Side-Chain Requirements for a Nanobody Against a Bacterial Damage-Inducible Protein

A surface that mixes hydrophobic and charged side chains asks a binder to cover the former without stranding the latter away from water or a partner. The largely helical site considered here, on a bacterial damage-inducible protein, poses this problem: its aromatic and aliphatic residues lie among lysines, arginines and a few acids. All binding outcomes below are predictions drawn from computed structures of the complex, and nothing is measured.

Target sequence: MLRAIYSKRFDRDMRRIVKRRKDTEKLKIVIRMLIRQEKLDDRYKNHPLKGKYKDCYDCHIEPDWILIYRIEGDAIQFVRTGSHADLFK

Starting nanobody sequence: EVQLVESGGGLVQPGGSLTLSCAASGSSSSAFLSAWYRQAPGKKRELVAGIFDNGSTFYMDSVKGRFTISRDNAKNSVYLQMNSLRAEDTAVYYCAADYFSSPGFEDYWGQGTLVTVSS

This is the structural model for those sequences.
């Protein structure tokens, strides 16, 4: 299992998601799979990012709900979460 | 292992007040989110109010102005002050806490406390 690290920006993003009443269980399921290094179903469209988020991966919790994370060594860092507008505007 | 124990439920008249308490034990860190949910018979559980680790709060629309969530870190406890109670507030109220920790993500639930609002 990877060691999970939650950035301060991720915490802020999570507060927004909770206040919007998004189904956070969907996100928790994906986070648990990533921590356990389980293979993500193709529906999550997991792929590497470039530019601002180089060395990170994009995972779609829903079509317009993104999780950005980075794996370094034995750790996984959860960087951002939210809509495309929240993250790339 | 975290355990959450609710208390303070009971029978109250419409317009009355009640304070729910949630005591946490066994935690080595503070919760990212502490929240109250409620579930009336035949309905799905709904999020009533929450308080984040940074102290910010939120409420469902139907309870804004009537309910107040608060936390006492010294007692490791979370409270829900319920004022101007209505019949539709009748439900089992559950305390929940979410922890972001290494090596994982953990959530805990209390057993629930019944609130009945009836004349």
């Amino acid at each position: 299992m990877l060691r999970a690290i939650y950035s301060k920006r991720f915490d802020r993003d999570m507060r927004r998601i909770v206040k919007r009443r998004k189904d956070t269980e969907k996100l928790k399921i994906v986070i648990r799979m990533l921590i356990r290094q389980e293979k993500l179903d193709d529906r999550y469209k997991n792929h590497p990012l470039k530019g601002k988020y180089k060395d990170c991966y994009d995972c779609h919790i829903e079509p317009d709900w993104i999780l950005i994370y980075r794996i370094e060594g034995d750790a996984i860092q959860f960087v951002r979460t939210g809509s495309h507008a929240d993250l790339f505007k | 292992e975290v355990q959450l124990v609710e208390s303070g439920g009971g029978l109250v008249q419409p317009g009355g007040s009640l304070t729910l308490s949630c005591a946490a034990s066994g935690s080595s860190s503070s919760a990212f989110l502490s929240a109250w949910y409620r579930q009336a018979p035949g309905k799905k559980r709904e999020l009533v109010a929450g308080i984040f680790d940074n102290g910010s709060t939120f409420y469902m629309d139907s309870v804004k102005g009537r309910f107040t969530i608060s936390r006492d870190n010294a007692k490791n406890s979370v409270y829900l002050q319920m004022n101007s109670l209505r019949a539709e507030d009748t439900a089992v109220y559950y305390c929940a806490a979410d922890y972001f920790s290494s090596p994982g993500f953990e959530d805990y639930w209390g057993q629930g406390t019944l609130v009945t609002v009836s004349s």

Residues are numbered sequentially along each chain, not by an antibody scheme. At the outset, binder Phe32, Phe52 and Phe100 lie against target Tyr6 and the helix spanning Asp11 to Lys19, while binder Phe105 meets target Lys28. Each variant is made from and compared with the current lead, initially the starting nanobody.

(1) L33G+D107E alters CDR1 Leu33, which grazes target Val18, and CDR3 Asp107, which pairs with target Arg32 near the like-charged Glu25. Predicted affinity decreases sharply, and the starting design stays. No reliable binding geometry emerges. Glycine may loosen CDR1, or the longer acid may fit poorly between the target's charges.

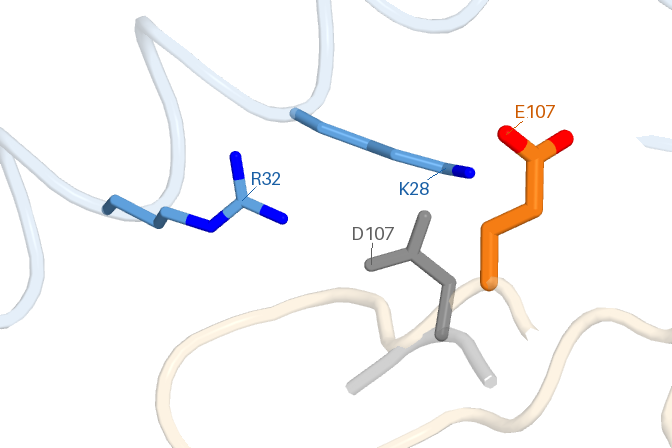
D107E beside target Lys28 and Arg32, with the old side chain gray, the new one orange and target residues blue. These views use one predicted model apiece and draw its polar contacts as dashes; the text counts only contacts that most of the models share.

(2) S30T+S101R replaces CDR1 Ser30, which has no persistent contact, and CDR3 Ser101, which skims target Ala4 and Tyr6. The variant outperforms in silico and becomes the current lead. Arg101 lies against target Tyr6, hydrogen-bonds to its backbone and forms a salt bridge with Asp11, while binder Phe100 gains target Phe10 and Lys28. Since Thr30 remains unengaged, arginine is the likelier contributor, though its effect is not isolated.

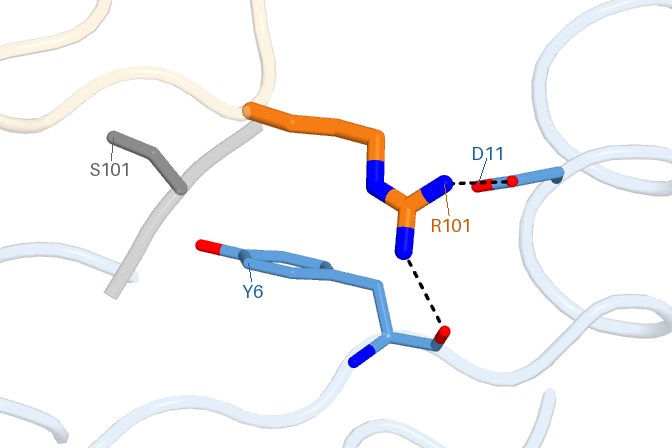
S101R with target Tyr6 and Asp11.

(3) F100V+R101F+F105I changes that arginine and two CDR3 rings: Phe100, against target Tyr6, Phe10, Met14, Lys28 and Ile31, and Phe105, against target Tyr6, Lys28, Ile31 and Arg32. The modelled interface deteriorates severely. The binder can no longer be placed with confidence, plausibly because hydrophobic bulk and polar anchoring are disturbed together.

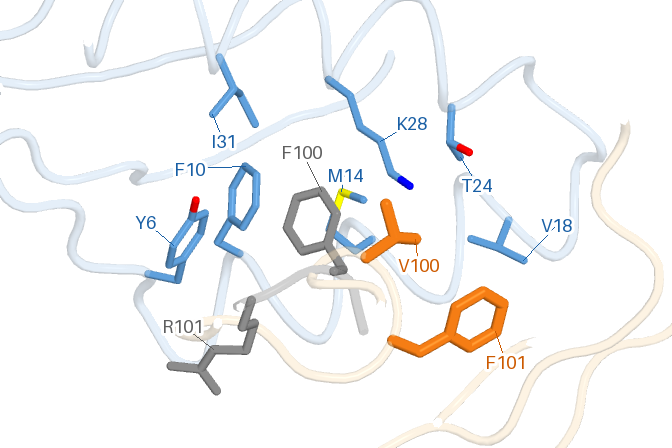
F100V+R101F among target Tyr6, Phe10, Met14, Val18, Thr24, Lys28 and Ile31.

(4) Y59E+D98S involves CDR2 Tyr59, marginally touching target Arg21, and CDR3 Asp98, salt-bridged to target Lys28. Predicted affinity decreases. Glu59 forms no ion pair with target Arg21, Ser98 finds no partner, and binder Phe100 loses target Phe10 and Lys28. The variant appears to give up contacts with little in return.

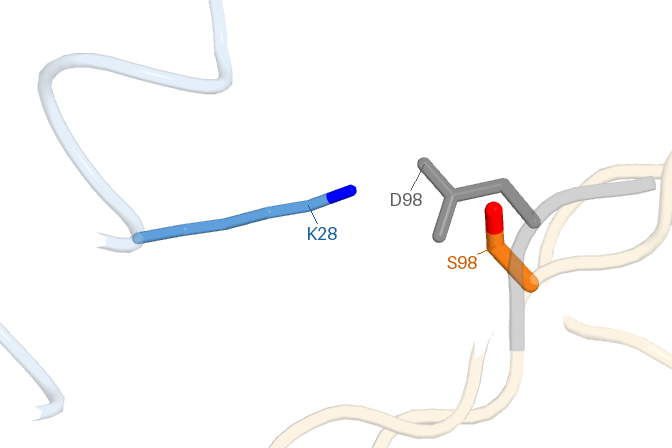
D98S near target Lys28.

(5) D53Q+F105Q places glutamine at CDR2 Asp53, which pairs with target Arg15, and at Phe105, which rests on target Tyr6, Lys28, Ile31 and Arg32. This variant greatly underperforms in silico and has no well-defined pose. A polar amide probably suits the largely nonpolar surroundings of position 105 poorly, although D53Q may contribute.

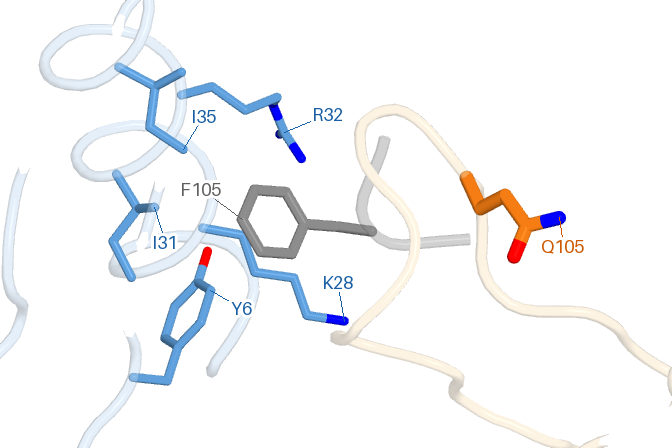
F105Q, superimposed on the lead's pose, with target Tyr6, Lys28, Ile31, Arg32 and Ile35.

(6) D53N+F58L+D98L replaces the acids paired with target Arg15 and Lys28, along with CDR2 Phe58, which covers target Val18 and Lys19. The modelled interface improves, and all three substitutions carry forward. Asn53 hydrogen-bonds to target Asp11 and Arg15, Leu58 keeps target Lys19, and Leu98 brushes target Thr24. Binder Phe100 gains target Leu27 and binder Phe105 a backbone hydrogen bond to target Tyr6, though Arg101 loses its salt bridge. A neutral amide may suit adjacent opposite charges, but the gain belongs to the set.

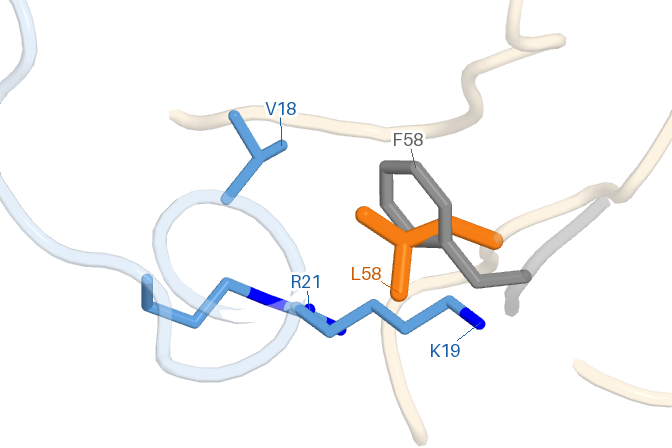
F58L with target Val18, Lys19 and Arg21.

(7) R101Y exchanges an arginine that now only skims target Tyr6. The variant underperforms the current lead in silico. Tyr101 makes no lasting contact, and binder Phe100 and Phe105 lose their newly acquired interactions. Arginine may therefore support the arrangement of CDR3 even when it touches little itself.

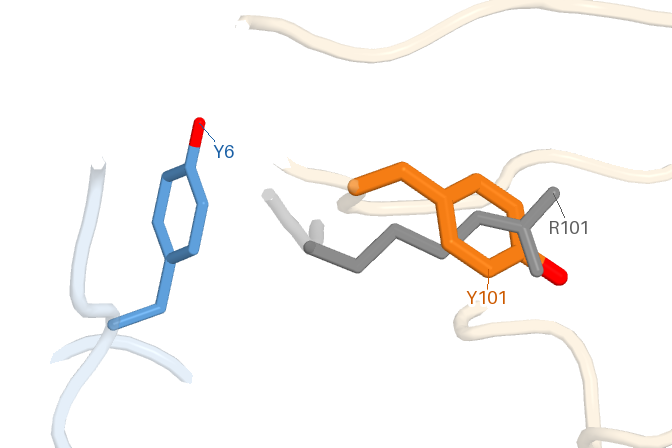
R101Y beside target Tyr6.

(8) F32Y+L33N modifies CDR1, where Phe32 lies on target Asp11, Met14 and Arg15, and Leu33 now rests on target Val18. Predicted affinity decreases steeply, with no dependable pose. Both substitutions add polar groups to a packed surface, where burying them without partners would be costly.

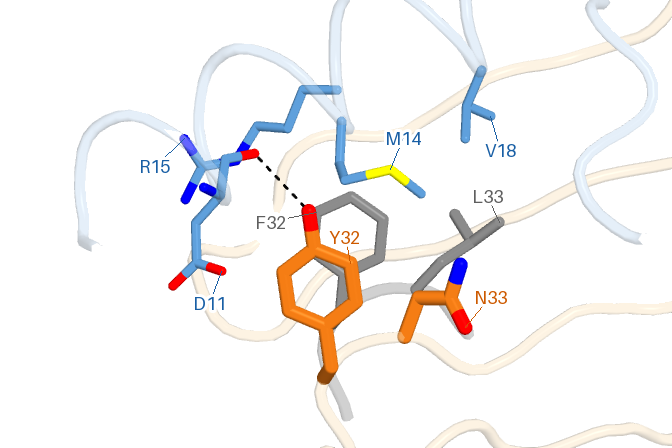
F32Y+L33N against target Asp11, Met14, Arg15 and Val18.

(9) N53D+L58Y+R101S alters Asn53, hydrogen-bonded to target Asp11 and Arg15, Leu58, against target Lys19, and Arg101, near target Tyr6. The modelled interface deteriorates greatly. The nanobody sits differently, with Asp53 paired to target Lys28 and Arg32, Tyr58 on target Met1, and Ser101 unengaged. The new salt bridges apparently cannot compensate for leaving the earlier arrangement.

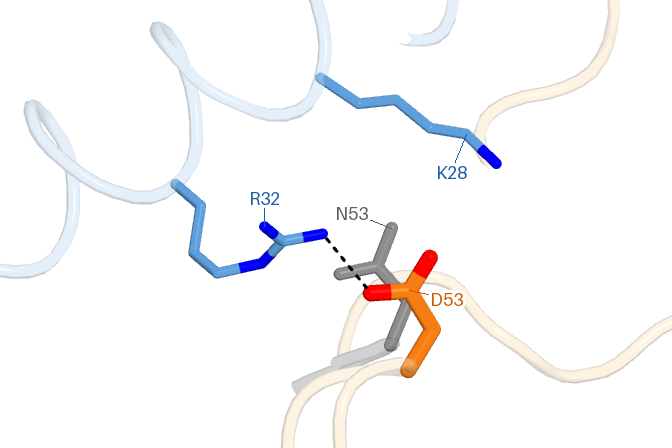
N53D with target Lys28 and Arg32, the lead superimposed on the variant's pose.

(10) N54S+S102V changes CDR2 Asn54, which lies against target Arg15, and CDR3 Ser102, which brushes target Arg3 and Ala4. In silico, the variant underperforms by a wide margin. Ser54 still meets target Arg15 and Val102 grazes target Ala4, but hydrogen bonds from binder Asn53 to target Asp11 and binder Phe105 to target Tyr6 disappear. The local contacts do not explain so large a loss.

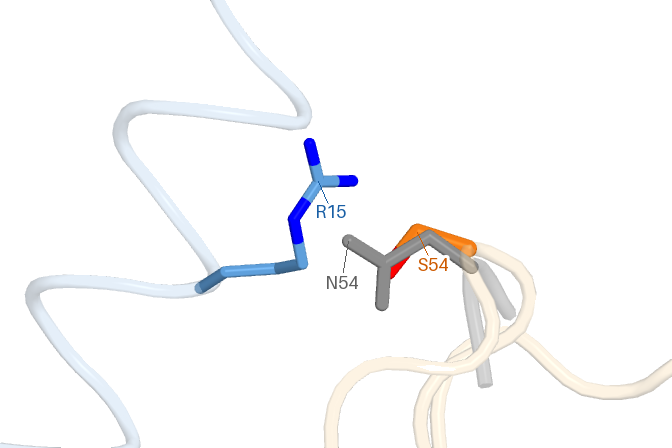
N54S beside target Arg15.

(11) F32I+F52W+N54Q replaces three binder residues around target Arg15; Phe32 also touches target Asp11 and Met14, and CDR2 Phe52 target Val18 and Lys19. A large decrease in predicted affinity follows, and the binder's placement becomes uncertain. A branched side chain and a larger ring may fit this helix less well than two phenylalanines.

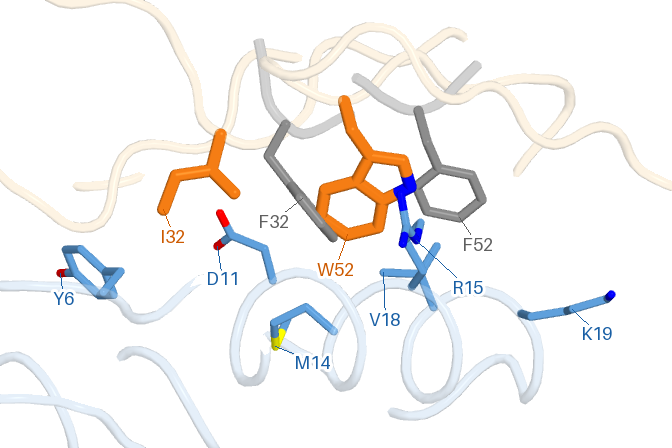
F32I+F52W with target Tyr6, Asp11, Met14, Arg15, Val18 and Lys19.

(12) N53D+L58Y changes the CDR2 residues contacting target Asp11, Arg15 and Lys19, this time keeping binder Arg101. The modelled interface deteriorates sharply. As in variant 9, the binder relocates, bringing Asp53 to target Lys28 and Arg32 and Tyr58 to target Met1, so R101S is unnecessary for that move. Because early leads carry Asp53 in the original pose, any harm from it probably depends on context.

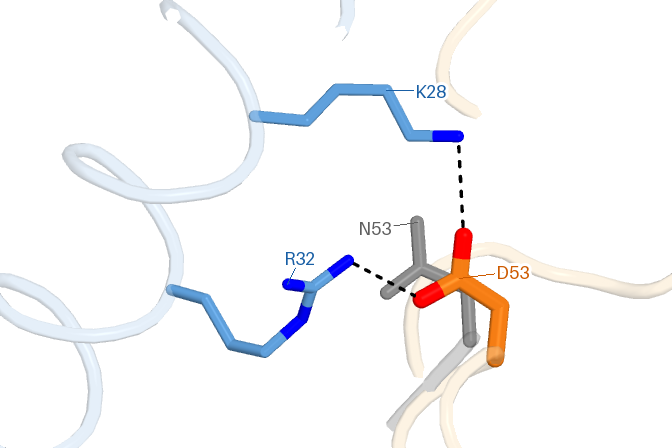
N53D near target Lys28 and Arg32, with the lead overlaid on this variant's pose.

(13) F52Y+G104F+F105L alters Phe52, on target Arg15, Val18 and Lys19, and CDR3 Gly104, which skims target Ala4, Tyr6 and Ile35. The third residue, Phe105, contacts target Tyr6, Thr24, Leu27, Lys28 and Ile31. Predicted affinity decreases. Tyr52 hydrogen-bonds to the backbone of target Arg15 but loses Lys19, Phe104 finds no steady partner, and Leu105 lies on target Ile31 and Arg32. Neighbouring CDR2 contacts also lapse, suggesting that the added hydroxyl or bulk displaces the loops.

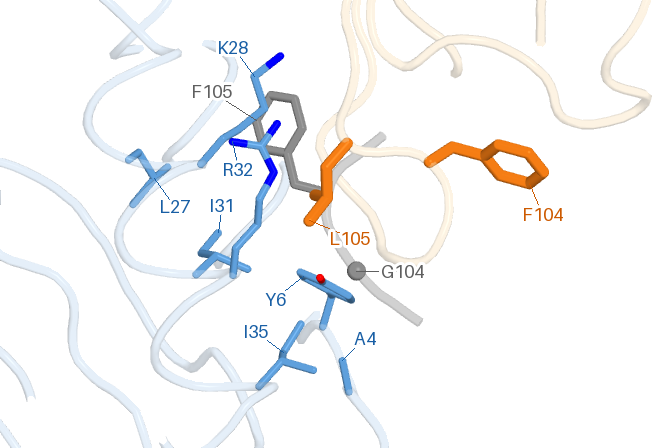
G104F+F105L among target Ala4, Tyr6, Leu27, Lys28, Ile31, Arg32 and Ile35.

(14) F105L alone replaces the ring lying on target Thr24, Leu27, Lys28 and Ile31. Predicted affinity increases, making this the current lead. Leu105 nestles against target Tyr6, Leu27, Lys28 and Ile31, and binder Arg101 gains a backbone hydrogen bond to target Tyr6. A smaller hydrophobe seemingly lets CDR3 settle better, which points to F52Y, G104F or both as the burden in variant 13.

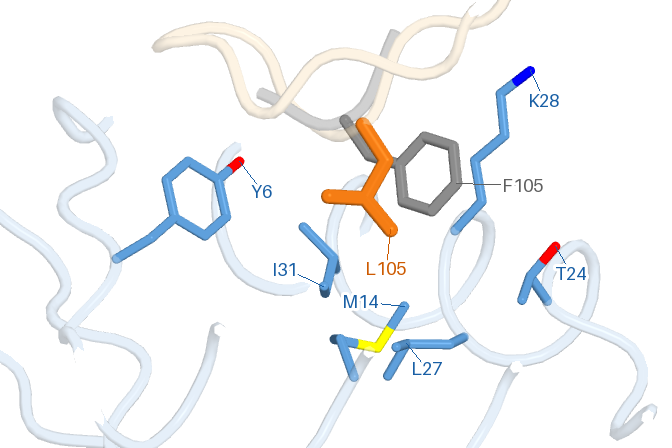
F105L with target Tyr6, Met14, Thr24, Leu27, Lys28 and Ile31.

(15) N53D+R101S+L105F restores starting residues at Asn53, bonded to target Asp11, Arg101, bonded to target Tyr6, and the newly introduced Leu105. The variant heavily underperforms in silico. The pose shifts: Asp53 pairs with target Lys28 and Arg32, Ser101 is unengaged, and Phe105 meets target Tyr6, Ile31 and Phe78. That ion pairing recurs without Tyr58, suggesting that aspartate helps draw this binder toward another basic patch.

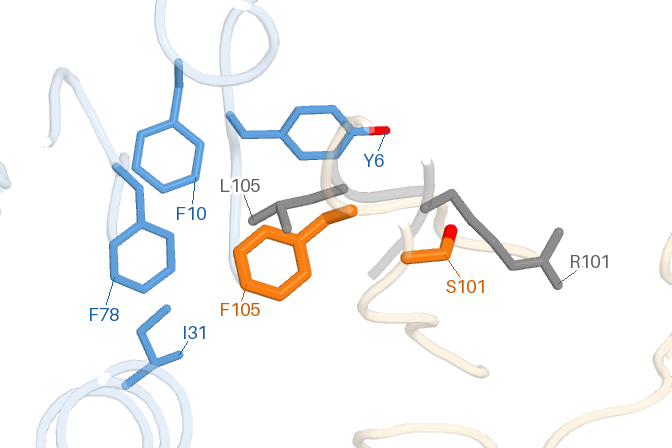
R101S+L105F with target Tyr6, Phe10, Ile31 and Phe78, the lead overlaid on the variant's pose.

(16) S29I+N54D+P103T changes CDR1 Ser29, which lacks a stable contact, Asn54, against target Arg15, and CDR3 Pro103, which grazes target Ile35. The modelled interface improves, and the variant becomes the current lead. Asp54 adds a salt bridge to target Arg15, while Ile29 and Thr103 gain no contacts. The ion pair is the visible difference, but altered loop conformation could also be responsible.

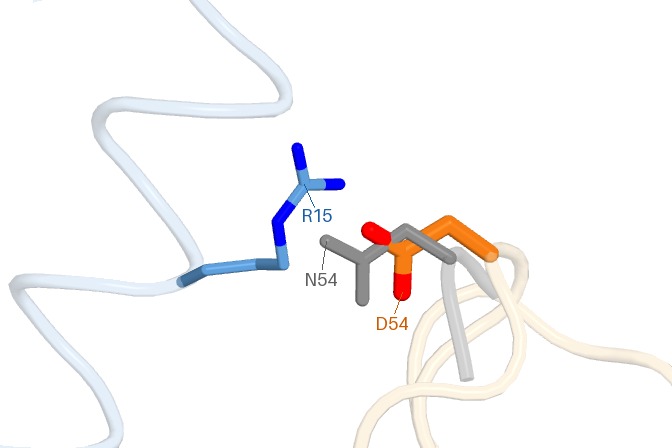
N54D beside target Arg15.

(17) N53E replaces the amide hydrogen-bonded to target Asp11. Predicted affinity is essentially unchanged, and the lead keeps Asn53. Glu53 brings a like charge near target Asp11, and binder Asp54 loses its packing against target Arg15. These contacts do not explain the tolerance, but the hydrogen bond appears dispensable.

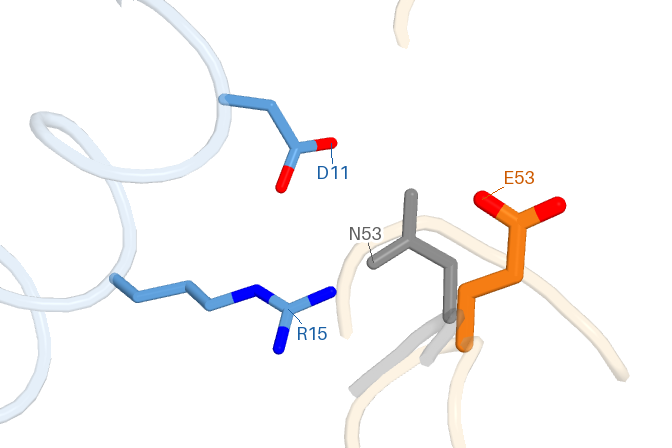
N53E with target Asp11 and Arg15.

(18) D54Q neutralizes the acid paired with target Arg15. The variant performs about equally in silico, so Asp54 stays. Gln54 still lies against the arginine without a salt bridge, which argues against attributing the gain in variant 16 to charge alone.

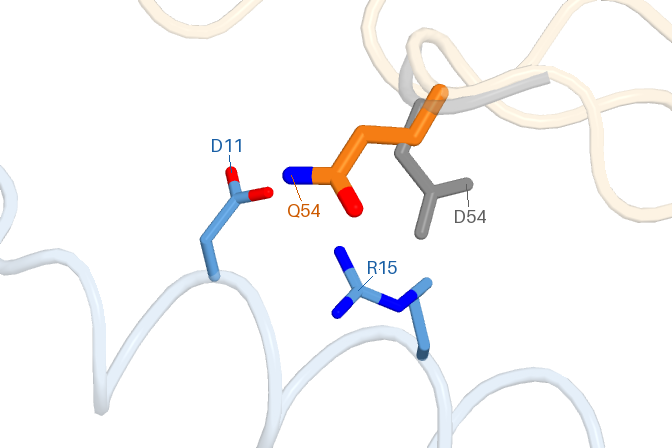
D54Q with target Asp11 and Arg15.

The best design overall is variant 16, which far outperforms the starting nanobody in silico and has a confidently modelled interface. It carries S29I+S30T+D53N+N54D+F58L+D98L+S101R+P103T+F105L.

Final sequence: EVQLVESGGGLVQPGGSLTLSCAASGSSITAFLSAWYRQAPGKKRELVAGIFNDGSTLYMDSVKGRFTISRDNAKNSVYLQMNSLRAEDTAVYYCAALYFRSTGLEDYWGQGTLVTVSS

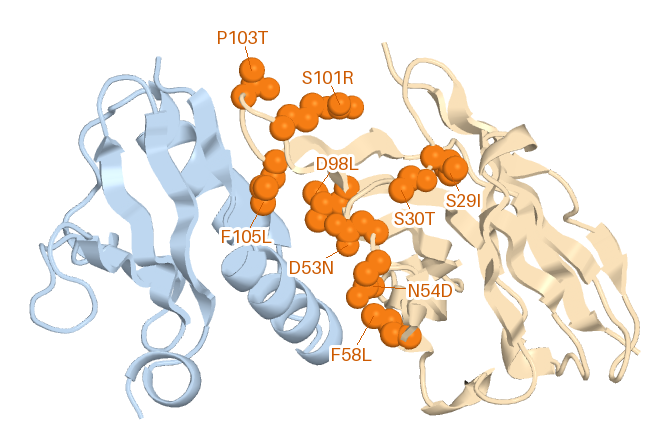
The final complex, with the target pale blue, the binder pale orange and side chains that differ from the start as orange spheres.

The predictions favor a binder built around closely fitted hydrophobic side chains. Binder Phe32, Leu33 and Phe52 cover the target helix from Asp11 to Lys19, and binder Phe100 lies on target Tyr6, Phe10 and Met14. Every variant that changes these positions underperforms in silico, although none changes one alone. At binder position 105, leucine is favored over phenylalanine against target Tyr6, Leu27, Lys28 and Ile31. Binder Arg101, Ser102 and Gly104 add backbone hydrogen bonds to the target strand at Ala4 and Tyr6, with arginine preferred to tyrosine at 101.

Charge matching seems less decisive than the basic surface suggests. Binder position 53 accepts asparagine or glutamate, position 54 accepts aspartate or glutamine, and the salt bridge at 98 can be given up in a suitable combination. On the evidence of combined substitutions, the predictions favor avoiding polar groups at the hydrophobic positions, extra bulk at 102 and 104, and a return to Asp53 once Leu58 and Leu98 are in place.